The target is primosomal replication protein N, a bacterial protein that helps restart stalled DNA replication.

Target sequence: MNRLELVACIAERDALRYTPAGIPIVAVKLQHESEQSEAGMQRQVFLDISAIAAGTIAGRLNGAELGKPYRFSGFLARKNRNSKSLVLHIVDFD

Its site combines strand residues (Arg17, Tyr18, Thr19, Ile25, Ala27, Ile52 and Val87) with loop residues (Asp14, Pro20 and the stretch from Lys79 to Ser85). The binder is a helical miniprotein of 94 residues.

Starting binder: GDGVDPKVAAAFLAELIKIDATGWNKLDAAANADDPKQALKDGTKIYADAKKDIEDHGKKTGSPDLKARVAITLDYLEWYFDWNFKDIEEALAQ

Predicted structure:
Amino acid sequence: MNRLELVACIAERDALRYTPAGIPIVAVKLQHESEQSEAGMQRQVFLDISAIAAGTIAGRLNGAELGKPYRFSGFLARKNRNSKSLVLHIVDFD
Amino acid sequence: GDGVDPKVAAAFLAELIKIDATGWNKLDAAANADDPKQALKDGTKIYADAKKDIEDHGKKTGSPDLKARVAITLDYLEWYFDWNFKDIEEALAQ
Repeated sequence: MNRLELVACIAERDALRYTPAGIPIVAVKLQHESEQSEAGMQRQVFLDISAIAAGTIAGRLNGAELGKPYRFSGFLARKNRNSKSLVLHIVDFD
Repeated sequence: GDGVDPKVAAAFLAELIKIDATGWNKLDAAANADDPKQALKDGTKIYADAKKDIEDHGKKTGSPDLKARVAITLDYLEWYFDWNFKDIEEALAQ
């Protein structure tokens, strides 16, 4: 199982682009802040993560409001085998 | 209209898509090679060759609409190269 849910705002959004097959692609930077309970203690959490959407979801992400919190769902991967960068592949958001 | 035969335009675009997909597939494979130094070396050459092939193909038309499609194709390829190889390059420069 590789599934992540994250409430985050879109801090930055790249231009809408298309693969050679014509699939729309949108990349964003997501920002998350929360307070979490861990081992009986409260912890302030701050997280920046790169994310990418393809297909119909990319079209929706291209029109989404910057700075507004959304609930993202998807899976984590590296950009490629040789990259240290993690990317959330967005499957849906609301 | 504009003086471009629809059959000529279709053939131009079919070849553009083929050149683009060939470069894209080679970049993807290079980014996922076992050795990051080899990945960057091969990816850099593949990108340069694919860019040149697309640009040379673009010189075969005077159509502003077809030239705009070439520009869109080049924009995505550059983004895809940067997305996959920029962090590899930065990591190796450390």

All structures and binding changes here are computed from modelled interfaces, not measured. Each step edits the baseline, the best binder so far.

## Step 1

What does Ala31Met do in the binder's first helix?

Result: Predicted binding is weaker. Like alanine, methionine rests against target Asn80 and hydrogen-bonds through its backbone to Asn82. The longer side chain finds no new partner and may suit this polar loop poorly.

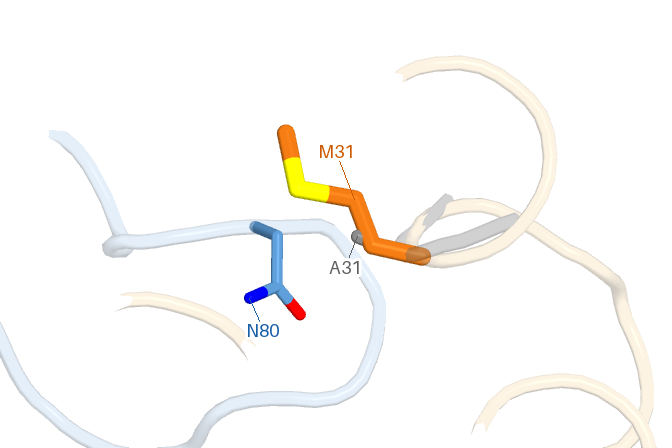
Ala31Met beside target Asn80, with the old side chain gray, the new one orange and target residues blue. The close-ups each come from a single predicted structure, whose polar contacts are dashed; only those that persist from model to model count as bonds in the text.

## Step 2

How does Pro36Asp fare in the second helix?

Result: It comes out far behind in the prediction. Proline lies against target Asn82, whereas the variant has no reliable placement. Proline's rigid ring may help shape this end of the helix.

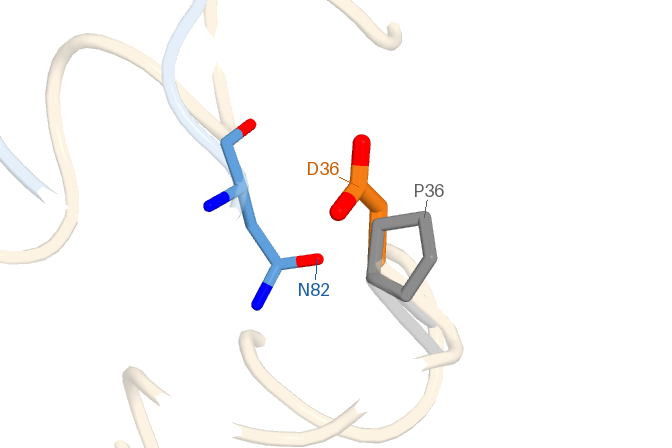
Pro36Asp overlaid on the baseline pose near target Asn82.

## Step 3

What follows from Ala21Tyr in the first helix?

Result: Predicted binding is essentially unchanged. Both side chains touch target Pro20, so the ring seems tolerated without adding anything. The baseline keeps alanine.

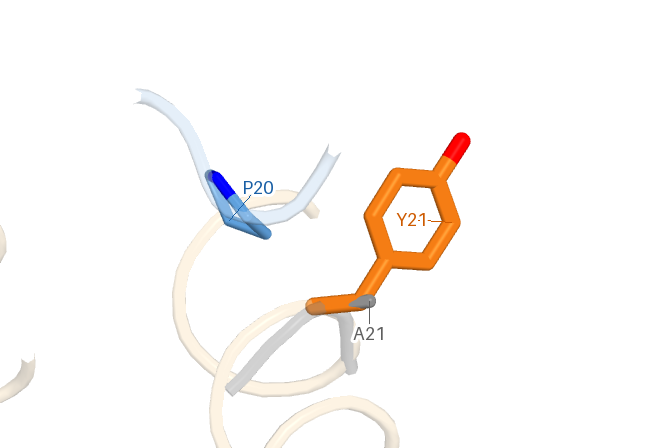
Ala21Tyr next to target Pro20.

## Step 4

What is the effect of Asn32Thr, late in the first helix?

Result: The variant is predicted to bind more tightly and becomes the baseline. Threonine keeps contact with target Arg81 but gives up asparagine's hydrogen bond to that residue's backbone. Elsewhere, binder Trp24 gains target Thr19 and Ile25, binder Ala39 meets target Asn82, and binder Tyr76 leaves Thr19. The benefit may come from this repacking.

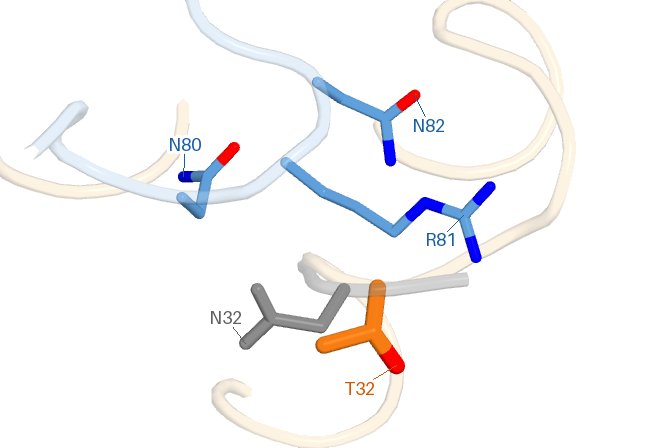
Asn32Thr beside target Asn80, Arg81 and Asn82.

## Step 5

How does Ala33Tyr + Ile88Val, in a loop and the third helix, compare?

Result: Predicted binding is much weaker, with no dependable pose. In the baseline, Ala33's backbone hydrogen-bonds to target Asn82, and Ile88 touches Asn82 and Ser83. Added bulk or shortened reach could disturb this hold, but the edits cannot be separated.

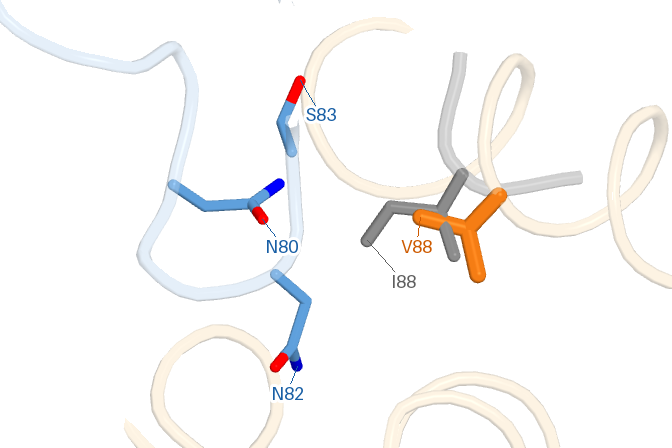
Ile88Val near target Asn80, Asn82 and Ser83.

## Step 6

What happens with Trp83Ala + Ile88Gln in the third helix?

Result: The pair falls far behind in the prediction, and its placement is uncertain. Trp83 normally covers target Ala27, Ile52, Lys79 and Val87, a largely nonpolar patch that alanine probably cannot fill. Replacing Ile88 with a polar residue may also contribute.

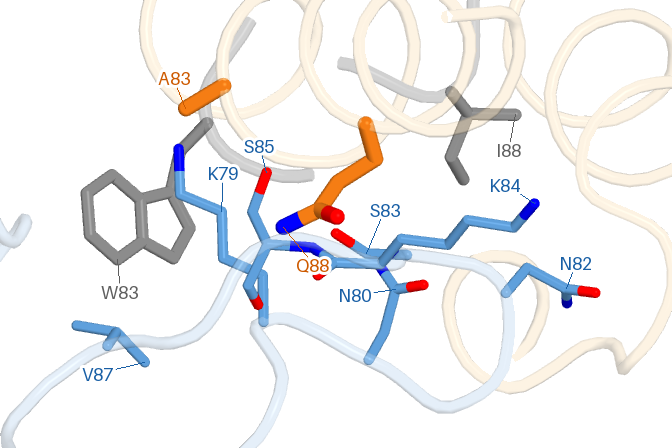
Trp83Ala + Ile88Gln overlaid on the baseline pose, near target Lys79, Asn82, Ser83 and Val87.

## Step 7

What does Ala33Pro do in the loop after the first helix?

Result: The binder is predicted to bind much more weakly. The backbone hydrogen bond to target Asn82 dwindles to a glancing touch, plausibly because proline lacks an amide hydrogen and restricts the loop. The binder shifts: its Ile17 meets target Pro20 and Ala21, and its Asp28 bonds to Arg81's backbone. Meanwhile binder Ala21 and Trp24 lose Pro20, and Trp24 also loses Thr19.

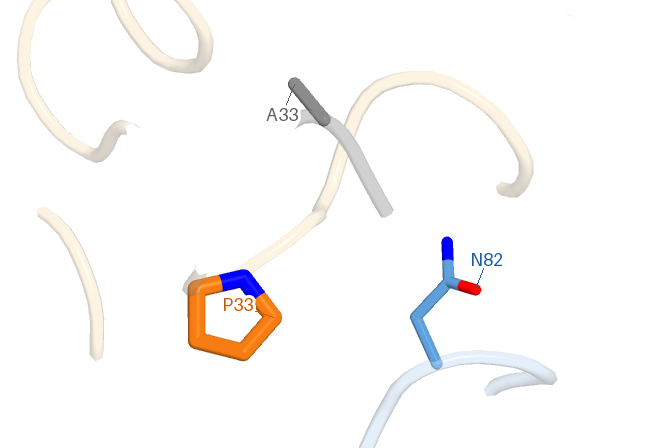
Ala33Pro by target Asn82, with the old binder overlaid on the new pose.

## Step 8

How does Ala91Asp fare near the end of the third helix?

Result: Predicted binding is much weaker, and no trustworthy pose emerges. Ala91 has no lasting target contact to lose, so the contacts leave this unexplained.

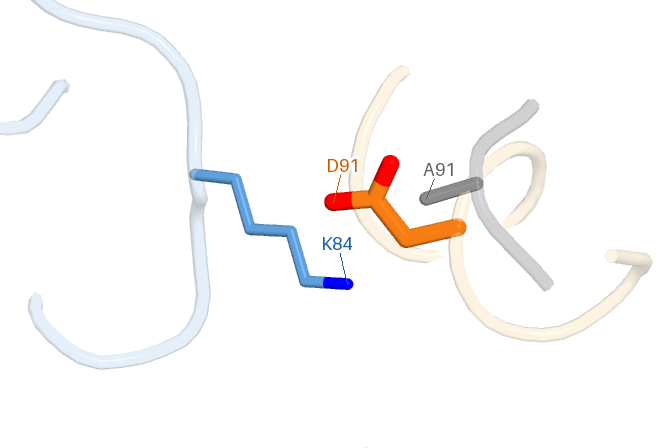
Ala91Asp near target Lys84.

## Step 9

What comes of Trp24Tyr in the first helix?

Result: It lands far behind in the prediction, without a reliable pose. Tryptophan spans target Thr19, Pro20 and Ile25. Tyrosine's smaller ring and polar tip may cover this surface less well.

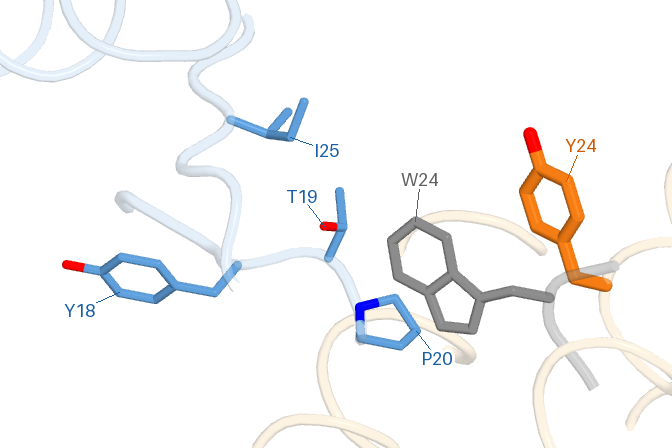
Trp24Tyr beside target Tyr18, Thr19, Pro20 and Ile25.

## Step 10

How does Tyr76Glu in the third helix compare?

Result: Predicted binding is stronger, and the edit joins the baseline. Glutamate keeps tyrosine's contacts with target Arg17 and Tyr18 and adds a hydrogen bond to Tyr18's backbone. Binder Trp79 also picks up target Ile52. A carboxylate likely suits this exposed strand backbone and the nearby positive charge.

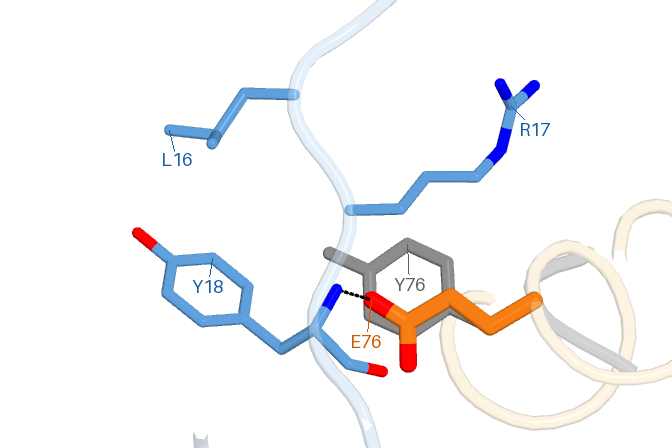
Tyr76Glu alongside target Leu16, Arg17 and Tyr18.

## Step 11

What does Ala31Tyr do in the first helix?

Result: The variant is predicted to bind more weakly. Position 31 keeps its contacts with target Asn80 and Asn82, but binder Asn84 loses a hydrogen bond to Asn80. Together with methionine in step 1, this suggests that a small residue fits best.

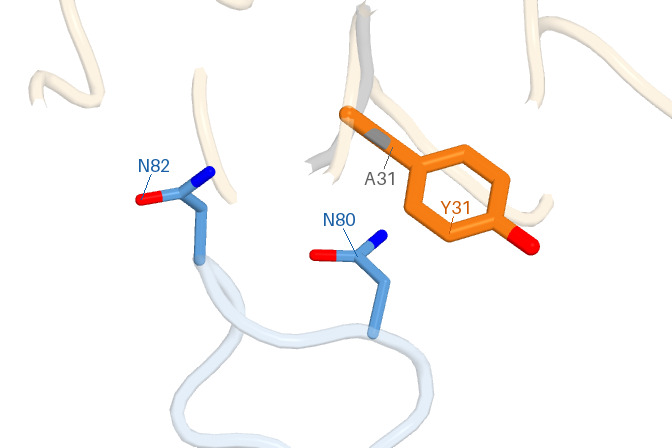
Ala31Tyr by target Asn80 and Asn82.

## Step 12

What happens with Ala21Tyr + Asp87Asn, in the first and third helices?

Result: Predicted binding is much weaker. Tyr21 touches target Ala21 as well as Pro20. Asp87 hydrogen-bonds to target Ser83 and Ser85, while asparagine retains only Ser85. Since Ala21Tyr was neutral on an earlier baseline, losing the carboxylate is the likelier cause, though it is not tested alone.

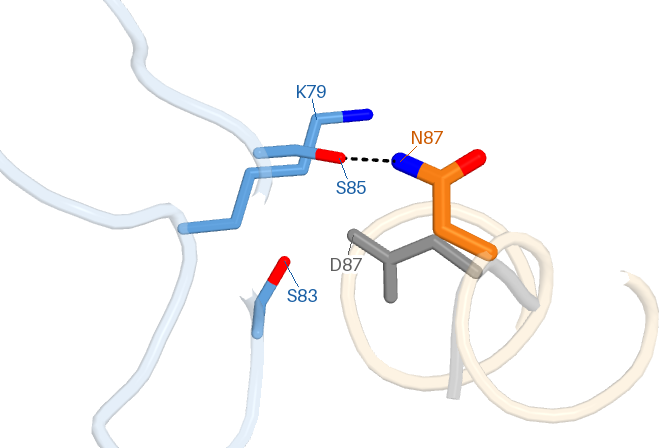
Asp87Asn near target Lys79, Ser83 and Ser85.

## Step 13

What is the effect of Asp65Val at the start of the third helix?

Result: The prediction is about level with the baseline, which keeps aspartate. Neither residue makes lasting contact with the target, which probably explains the indifference.

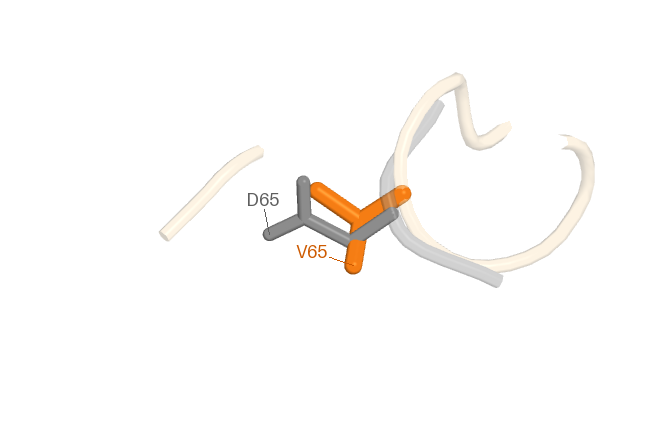
Asp65Val, with no target residue close enough to draw.

## Step 14

How does Asp87Phe fare in the third helix?

Result: It comes out far behind in the prediction and has no dependable pose. Phenylalanine cannot reproduce aspartate's hydrogen bonds to target Ser83 and Ser85. As in step 12, this spot appears to favor a small, negatively charged acceptor.

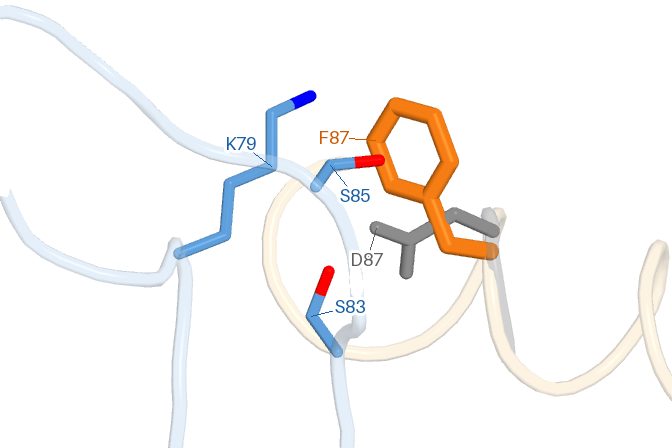
Asp87Phe beside target Lys79, Ser83 and Ser85.

## Step 15

What follows from Glu76Val + Asp87Phe, both in the third helix?

Result: Predicted binding is much weaker, with the placement in doubt. The pair removes the side chains that bond to target Tyr18, Ser83 and Ser85. Asp87Phe alone already causes a large drop, so little can be said about valine.

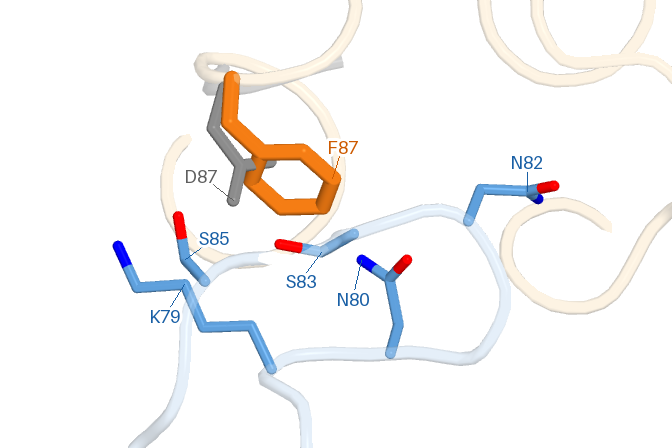
Asp87Phe among target Lys79, Asn80, Asn82, Ser83 and Ser85.

## Step 16

What does Trp79Gln do midway along the third helix?

Result: The binder is predicted to bind far more weakly and finds no reliable pose. Tryptophan hydrogen-bonds to target Asp14 while lying against Arg17, Ile25 and Ile52. Glutamine can donate a hydrogen bond but presumably cannot replace that broad nonpolar face.

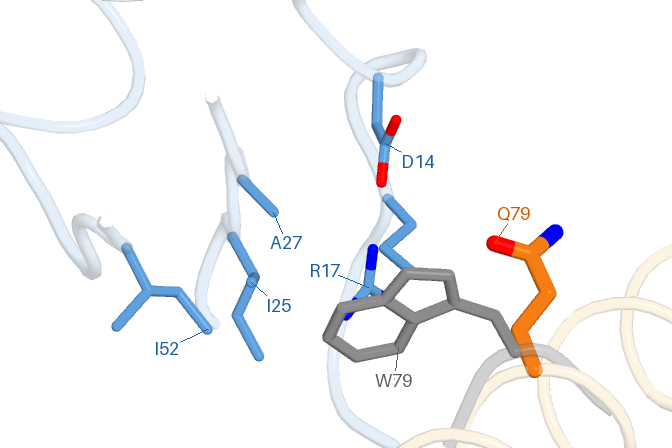
Trp79Gln amid target Asp14, Arg17, Ile25, Ala27 and Ile52.

## Step 17

How does Ile17Glu + Ala39Arg, in the first and second helices, compare?

Result: It trails far behind in the prediction, with an uncertain pose. Ile17 only grazes target Pro20, and Ala39 only grazes Asn82, so lost contacts explain little. Either new charge might disturb the binder's own packing.

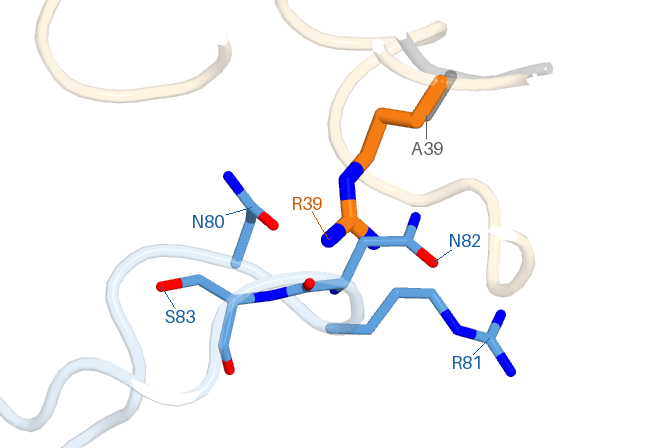
Ala39Arg overlaid on the baseline pose, by target Asn80, Arg81, Asn82 and Ser83.

## Step 18

What does Ala91Asp do on the present baseline?

Result: Predicted binding is stronger, and the edit is kept. Where alanine had no lasting partner, aspartate reaches target Lys84, whose opposite charge likely helps. This baseline differs from that of step 8 only by Tyr76Glu, so the edit's value appears to depend on its background, for reasons the contacts do not reveal.

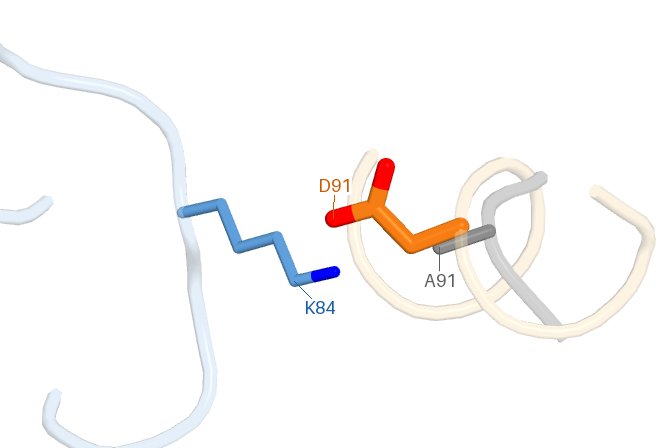
Ala91Asp next to target Lys84.

## Step 19

What happens with Ala29Val + Thr32Asn in the first helix?

Result: The pair comes out ahead in the prediction and is kept. On this baseline, Thr32 hydrogen-bonds to target Arg81 through its own backbone; the restored asparagine bonds to Arg81's backbone and rests against that residue. Position 29 has no lasting target contact before or after. Neither edit can take sole credit, especially as threonine was favored in step 4.

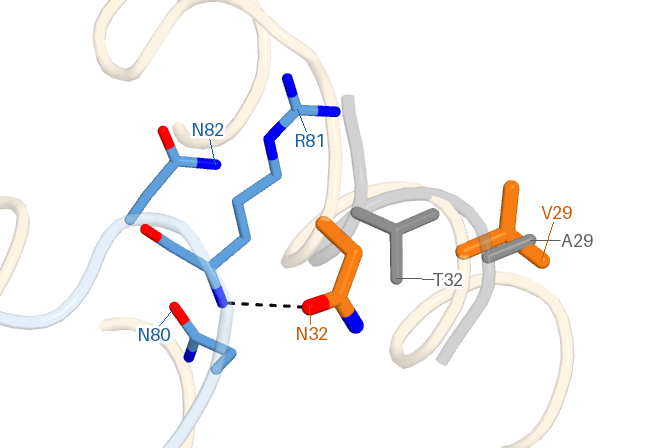
Ala29Val + Thr32Asn near target Asn80, Arg81 and Asn82.

## The final design

The best design overall carries Ala29Val + Tyr76Glu + Ala91Asp, with position 32 back at asparagine. Its predicted binding is much stronger than the starting binder's, and its interface is modelled with confidence.

Final binder: GDGVDPKVAAAFLAELIKIDATGWNKLDVAANADDPKQALKDGTKIYADAKKDIEDHGKKTGSPDLKARVAITLDELEWYFDWNFKDIEEDLAQ

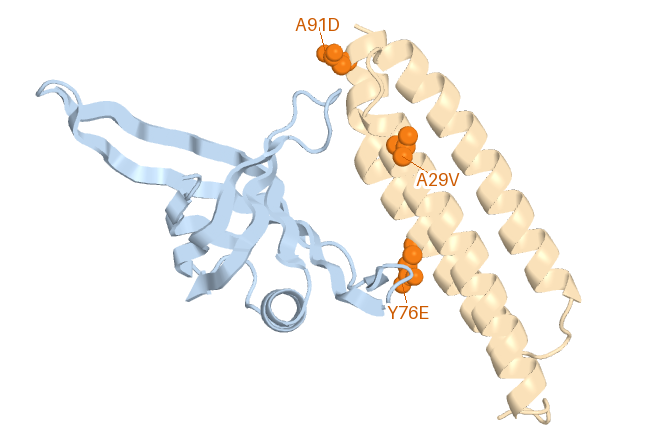
The whole final complex, with the target pale blue, the binder pale orange and side chains that differ from the start as orange spheres.

## What the target wants

The predictions favor broad aromatic side chains over the target's nonpolar patches: binder Trp24 on Thr19, Pro20 and Ile25, and Trp79 on Ile25 and Ile52, with a hydrogen bond to Asp14. Binder Trp83, over target Ala27, Ile52 and Val87, probably belongs with them, although it is only tested in a pair.

Around these, they favor acidic binder residues: Glu76 at target Tyr18's backbone, Asp87 at Ser83 and Ser85 and, with Glu76 present, Asp91, which forms a salt bridge with target Lys84 in the final model. Binder Asp34 and Asp75 pair with target Arg81 and Arg17, but are untested.

Against the target's Asn80 to Asn82 loop, the predictions favor keeping binder Ala31, Ala33 and Pro36, with asparagine or threonine at 32 depending on the background. They count against bulk at binder position 31, proline at 33, aspartate at 36, smaller replacements for the interface tryptophans and loss of the carboxylate at 87.